Engineer: The target is a sigma-70 family RNA polymerase sigma factor from Bacteroidota: MKLKDNNLSKSFLIQINQNTGILHKVSKIYFDGKEDREDVIQEMMYQLWHSFSTFNGNSKFSTWMYRVCINTALTYNRKNRKKIVITVPNIPDTIEVLDNDSLEESIVILMHCISKLTKLNKAIILLFFENLTYEEIASITGLSKSNVSVRLVRIKREIENNFNKSKGTDEEV

The starting design is an 81-residue minibinder: DDDDDDDDDDDIEDLIKFARKAMKNGGDDPEEIIEKADEAMRKVRKRLSDPDIDEEERDKLDDLLMLLMWKAYQAEEKAQQ

Here is the predicted structure of the unmutated complex.
Amino acid sequence: MKLKDNNLSKSFLIQINQNTGILHKVSKIYFDGKEDREDVIQEMMYQLWHSFSTFNGNSKFSTWMYRVCINTALTYNRKNRKKIVITVPNIPDTIEVLDNDSLEESIVILMHCISKLTKLNKAIILLFFENLTYEEIASITGLSKSNVSVRLVRIKREIENNFNKSKGTDEEV
Amino acid sequence: DDDDDDDDDDDIEDLIKFARKAMKNGGDDPEEIIEKADEAMRKVRKRLSDPDIDEEERDKLDDLLMLLMWKAYQAEEKAQQ
Repeated sequence: MKLKDNNLSKSFLIQINQNTGILHKVSKIYFDGKEDREDVIQEMMYQLWHSFSTFNGNSKFSTWMYRVCINTALTYNRKNRKKIVITVPNIPDTIEVLDNDSLEESIVILMHCISKLTKLNKAIILLFFENLTYEEIASITGLSKSNVSVRLVRIKREIENNFNKSKGTDEEV
Repeated sequence: DDDDDDDDDDDIEDLIKFARKAMKNGGDDPEEIIEKADEAMRKVRKRLSDPDIDEEERDKLDDLLMLLMWKAYQAEEKAQQ
């Protein structure tokens, strides 16, 4: 048993190392503290390992991994009854733009806009940016494909509106 | 002569500089913005596939990738007008 676990753990680690970004993306979008992120990543790793022997390759490893990680994150929050406090990088209310700050400012603003989304809408936009199909997103989130499509339209509009407000463009029309 | 070899394993600062240039050089033409963002994303994804990347670099590059995808998406919507 333990010898099998060693060989299986090497195979598992290869797959995880090719997809470690998933752990960080999911933990970051749902949790703001380093300690909370480390804790949920450990829980994600446990759930992934525990389930790996049942992964058959019927879906992409990354799709399966997103499902496990997102469900773990949502369950972790519910179990602890913690409000998910979205990590907002410390953005000064007034950002003075330097030549190289515009890109970093845009990143910070985008992440802030995403942080305002509901837990489910965060999953949808994350999976959309990872190029998962609407069917895959629906399967992971438990929504219909049509509901995913409708929510994406709303999410994009909400991000756009909040992004423009954070840049200090037109407050009044 | 050999300066072109540097973009095989660019470090995070070089990738950030490339992405910044790509965003600025795209101007207002949606198709050009998409093309430049796609090139920048390809370089960032190549760096993210490196097993030696540390967690701080990965975190920054993931954020950069998300911004580039957002910008490409906005440009794609404009191009479909």

How does it sit?

Analyst: All structures and binding effects here come from computation, not measurement. The binder lays helix 3 across the target. At one end, its E55, R58, D59, D62 and D63 meet target H24, K25 and K28. In the middle, binder L64, M66, L67, M69 and W70 cover a hydrophobic surface including target L103, I107, L110, M111 and F129. At the other end, binder Y73 touches target F128 and K156, and binder E77 lies near target E160.

Engineer: Do L64->Q and M69->F confer improved recognition of the target?

Analyst: No, predicted recognition worsens, and no reliable pose emerges. Binder L64 originally rests on target L103 and I107, and M69 on target F129. A polar amide may suit the first site poorly, or a rigid ring the second, but their effects cannot be separated.

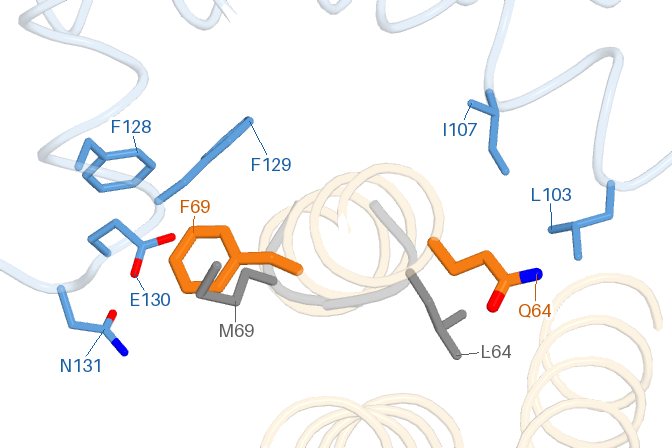
M69->F and L64->Q near target L103, I107 and F129, with old side chains gray, new ones orange and target residues blue. Throughout, dashed lines are the polar contacts of just the one model drawn; the description keeps to bonds found in a majority of the models.

Engineer: Are K24->S and L67->T harmful or helpful to the complex?

Analyst: Neither; the prediction is roughly neutral. Binder position 24 makes no steady contact either way. The shorter T67 keeps target S106 and I107 but loses L103 and L110, while binder K71 gains a hydrogen bond to S106, perhaps compensating. The starting design remains the running best.

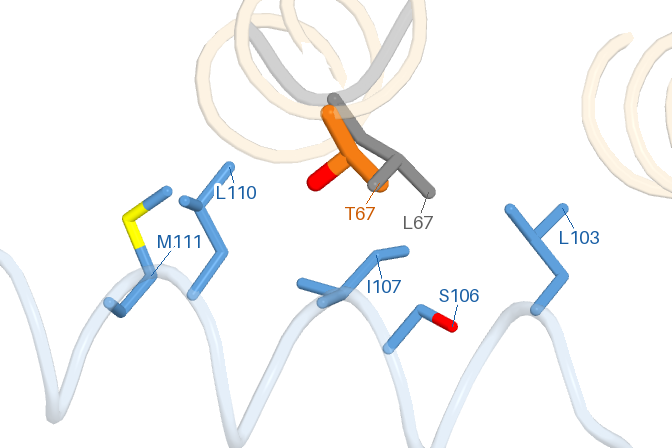
L67->T among target L103, S106, I107 and L110.

Engineer: Would M69->Q strengthen how the binder grips the target?

Analyst: Yes, it strengthens predicted binding. Glutamine rests on target F129 as methionine does, and its amide adds a hydrogen bond to that residue's backbone, a likely source of the gain. Binder R20 also picks up target L103. This candidate becomes the running best.

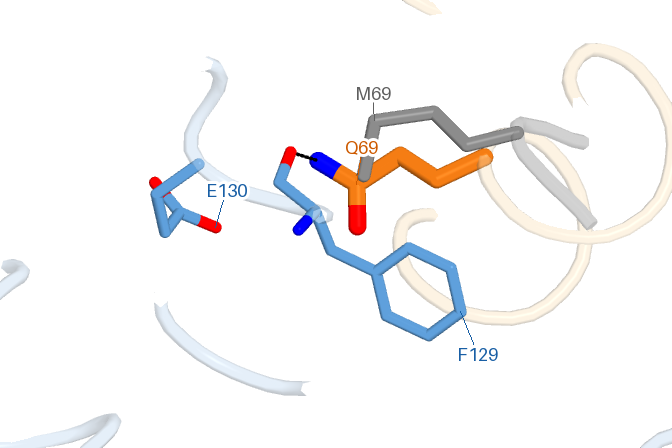
M69->Q beside target F129 and E130.

Engineer: Judge the variant with R58->Q and Q69->I: does binding drop?

Analyst: Yes, predicted binding drops sharply, leaving no dependable pose. In the running best, binder R58 leans on target H24 and Q69 bonds to the backbone of target F129. Isoleucine's side chain cannot make that bond, and glutamine has less reach than arginine, so either could contribute.

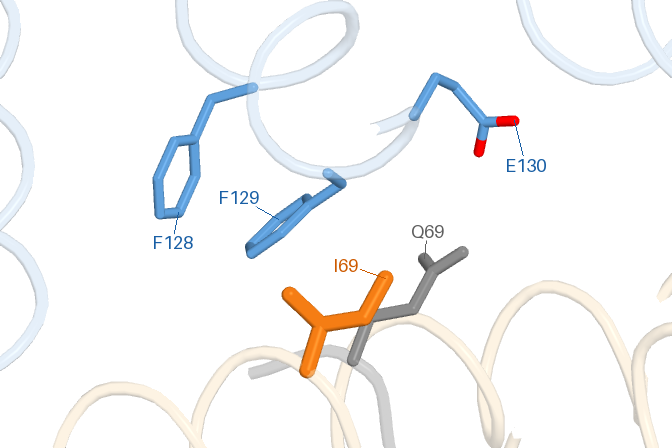
Q69->I beside target F128, F129 and E130.

Engineer: Does L65->Y improve recognition?

Analyst: No, it is predicted to worsen. Binder L65 only grazes target K25, and tyrosine finds no steady partner. Elsewhere, binder R20 loses target L103, and binder E77 loses the packing and salt bridge it has with target K156 in the running best. The bulky ring may shift how the helix sits.

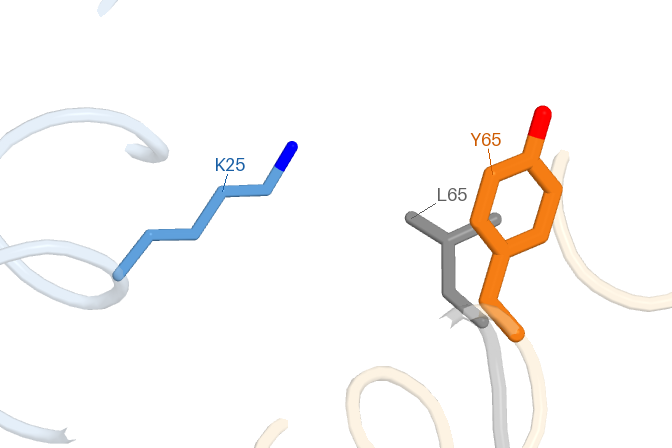
L65->Y near target K25.

Engineer: Are Q69->I and Y73->L harmful or helpful?

Analyst: Harmful, in the prediction. Binder I69 still touches target F129 but lacks the backbone hydrogen bond, and L73 keeps target F128 while losing K156. Binder R20, M66 and E77 also shed packing contacts. This fits a useful role for the Q69 amide, though the pair does not isolate it.

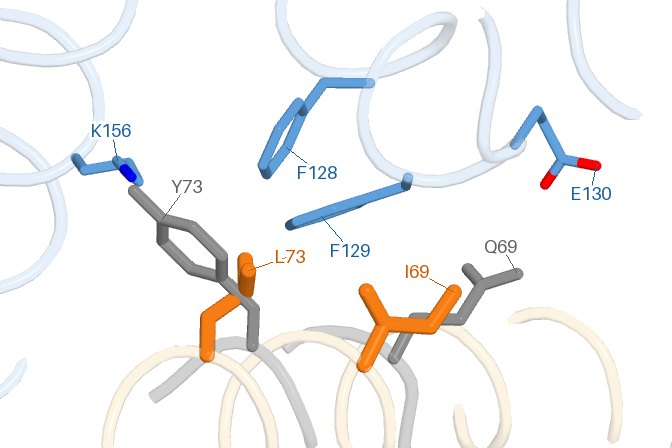
Y73->L and Q69->I near target F128, F129 and K156.

Engineer: Would E77->L strengthen the grip?

Analyst: No, it weakens the modelled grip. Binder E77 lies against target K156 and forms a salt bridge with it, while leucine makes no lasting contact. That bridge apparently outweighs any repulsion from nearby target E160.

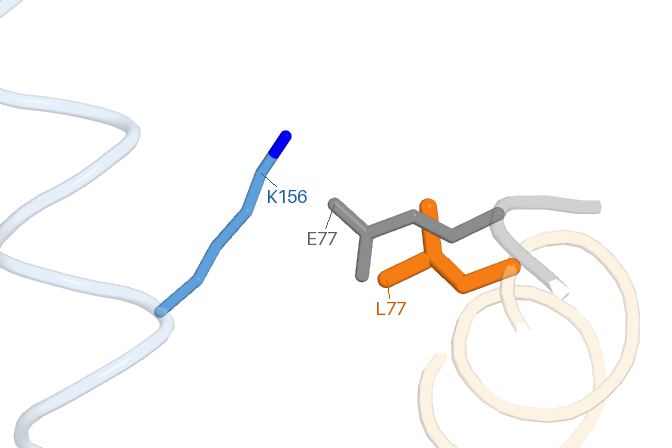
E77->L near target K156.

Engineer: With L65->K and Q74->A, does binding drop?

Analyst: Yes, it is expected to drop. Binder K65 gains a salt bridge to target E130 but brings positive charge close to target K25. A74 gives up glutamine's faint contact with target E160. Repulsion could offset the new bridge, but either substitution may be responsible.

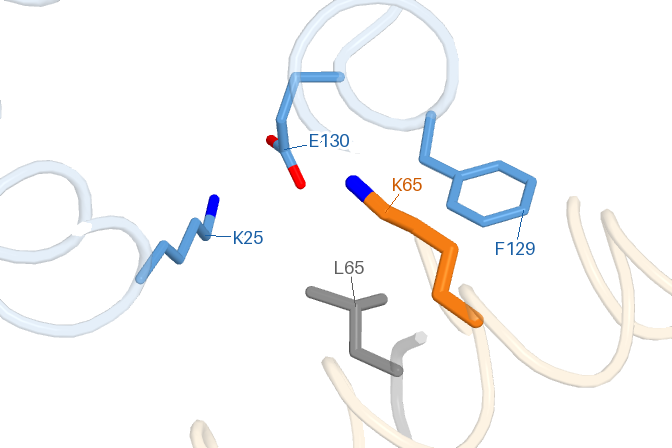
L65->K among target K25, F129 and E130.

Engineer: Does R58->H confer improved recognition?

Analyst: No, computed recognition worsens. Binder R58 lies against target H24, whereas histidine holds no steady contact, and binder R20 loses target L103 too. The position seems to need arginine's reach.

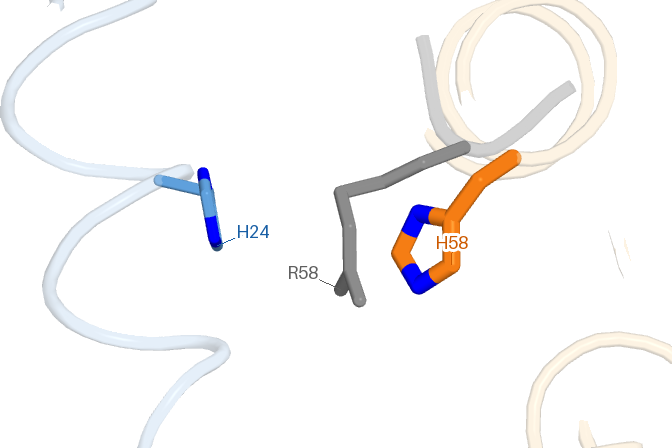
R58->H near target H24.

Engineer: Are M66->F and L67->F harmful or helpful?

Analyst: Helpful, by a large predicted margin. Binder M66 touches target M111, I114 and F129; phenylalanine keeps these and extends to I29, I125 and L126. F67 retains leucine's partners, target L103, S106, I107 and L110. Binder I16 gains target E104, while binder L64 loses L103. The rings probably fill the hydrophobic surface more completely. F66 shows the clearer change in contacts, but the credit belongs to the pair. Both join Q69 in the running best.

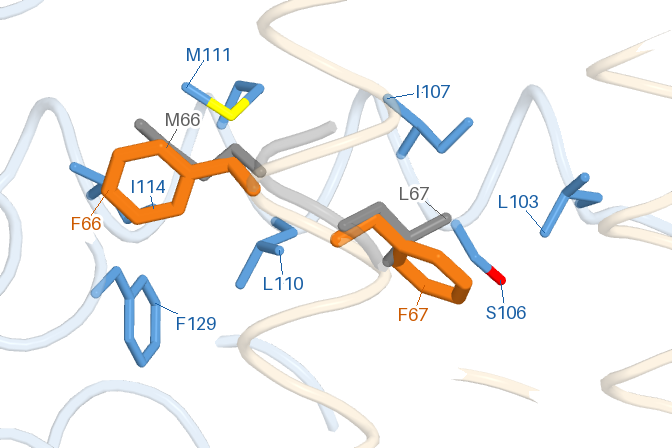
M66->F and L67->F against target L103, I107, L110, M111, I114 and F129.

Engineer: Would D63->S with E77->K strengthen the grip?

Analyst: No, the predicted grip weakens. Binder S63 keeps target M111 but replaces a salt bridge to target K28 with a hydrogen bond. K77 trades target K156 for a salt bridge to E160, and binder Q74 loses its hydrogen bond to E160. The original pairings with the target's lysines seem preferable, though each substitution's share is unknown.

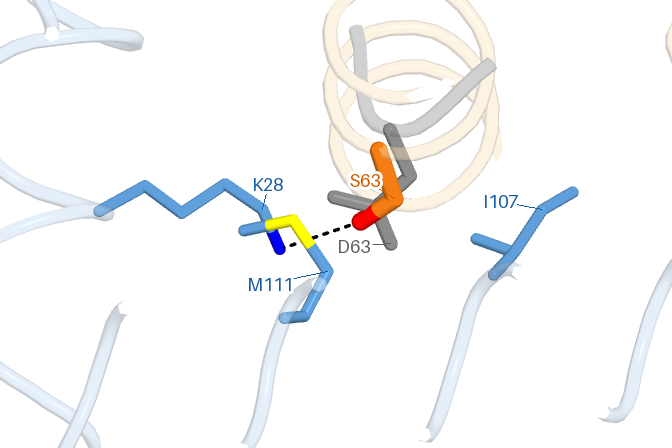
D63->S near target K28, I107 and M111.

Engineer: Judge the D62->E variant: does binding drop?

Analyst: No, it holds steady in the prediction. Binder D62 now just brushes target K25, while the longer glutamate forms a salt bridge with it and rests against K25 and K28. Binder L64 loses target I107, which may cancel any benefit. The running best keeps D62.

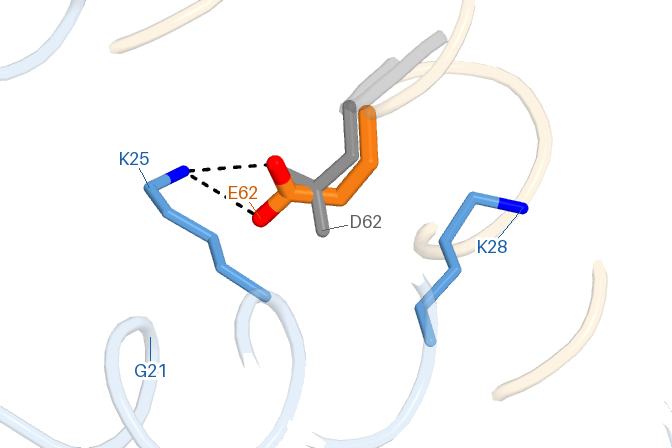
D62->E beside target K25 and K28.

Engineer: Do I16->K and E32->L improve recognition?

Analyst: No; predicted recognition is essentially unaffected. On binder helix 1, position 16 exchanges packing against target E104 for a salt bridge with it and contact with L103. Position 32, on helix 2, has no steady partner either way, and binder L64 again loses target I107. Neither substitution is kept.

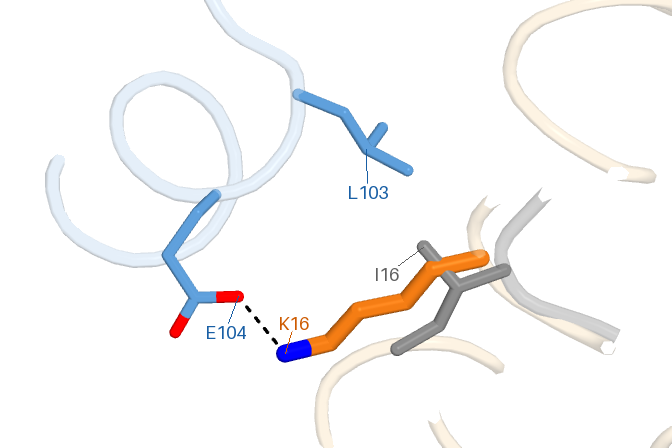
I16->K near target L103 and E104.

Engineer: Is R20->T harmful or helpful?

Analyst: Neither; it is computed as roughly neutral. Binder R20 rests on target D101 and L103 and forms a salt bridge with D101, whereas threonine only skims L103. These contacts apparently add little, perhaps because water competes for such charges. R20 stays.

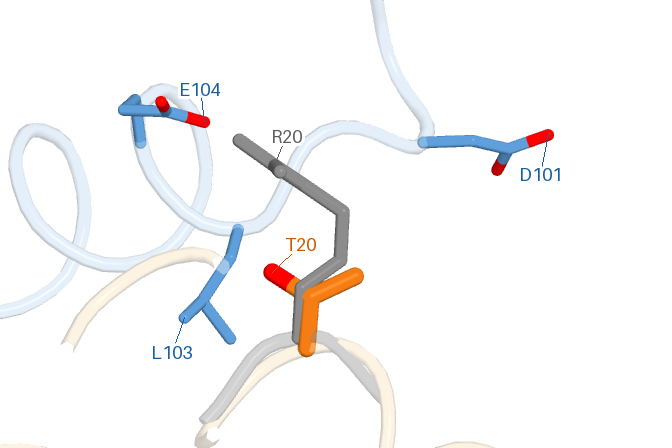
R20->T near target D101 and L103.

Engineer: Would D63->E and Y73->A strengthen the grip?

Analyst: No, predicted binding stays roughly where it is. Binder E63 preserves the salt bridge to target K28 and adds packing against it. A73 keeps target F128 but loses F129 and K156. Binder F66 gains target K25 and loses I114, Q74 loses its bond to target E160, and E77 no longer packs against target K156. The contacts do not explain why these losses cost so little. The running best is unchanged.

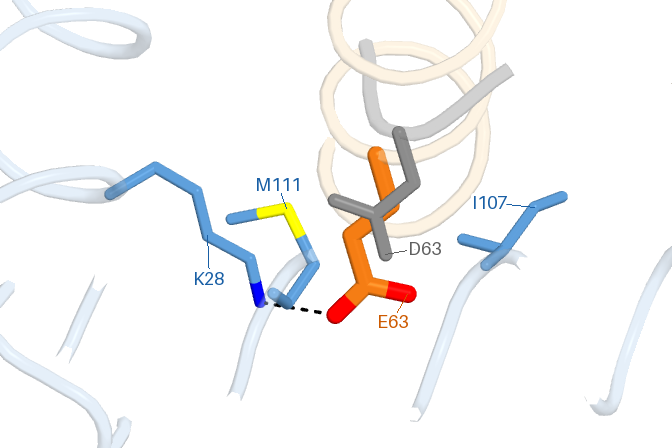
D63->E near target K28, I107 and M111.

Engineer: Judge the A19->E variant: does binding drop?

Analyst: Yes, modelled binding drops. Binder A19 lightly touches target L103, and glutamate finds no stable contact. Binder I16 shifts from target E104 to L103, and binder L64 loses target I107. A larger, charged side chain may fit poorly beside that leucine.

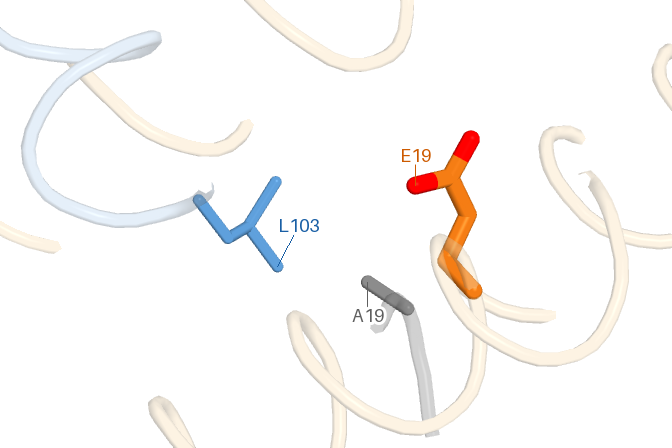
A19->E near target L103.

Engineer: Which design comes out best overall?

Analyst: The one carrying M66->F, L67->F and M69->Q. It is predicted to bind far better than the start, with a confidently modelled interface. Its sequence is: DDDDDDDDDDDIEDLIKFARKAMKNGGDDPEEIIEKADEAMRKVRKRLSDPDIDEEERDKLDDLLFFLQWKAYQAEEKAQQ

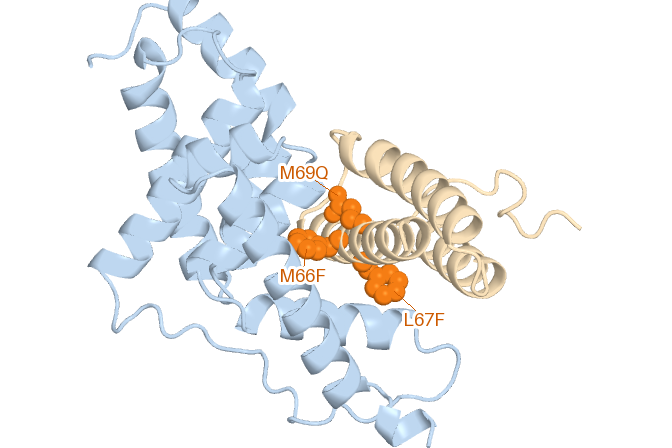
The whole final complex, with the target pale blue, the binder pale orange and side chains that differ from the start as orange spheres.

Engineer: What does this target want from a binder?

Analyst: The predictions favor a helix with an aromatic center: binder F66 and F67 together on the hydrophobic surface around target I107, L110, M111 and F129, with W70 alongside, although no candidate varies W70. At binder position 69 they favor glutamine, which can hydrogen-bond to the backbone of target F129. On the flanks they favor the long R58 against target H24 and acidic residues at 63 and 77, facing target K28 and K156.

They disfavor histidine at binder position 58, leucine at 77, tyrosine at 65 and glutamate at 19. Candidates with isoleucine at 69 or glutamine at 64 also fare worse, though always alongside another substitution. Binder positions 16, 20 and 62 look more tolerant, and gaining or losing a salt bridge there makes little difference to predicted binding.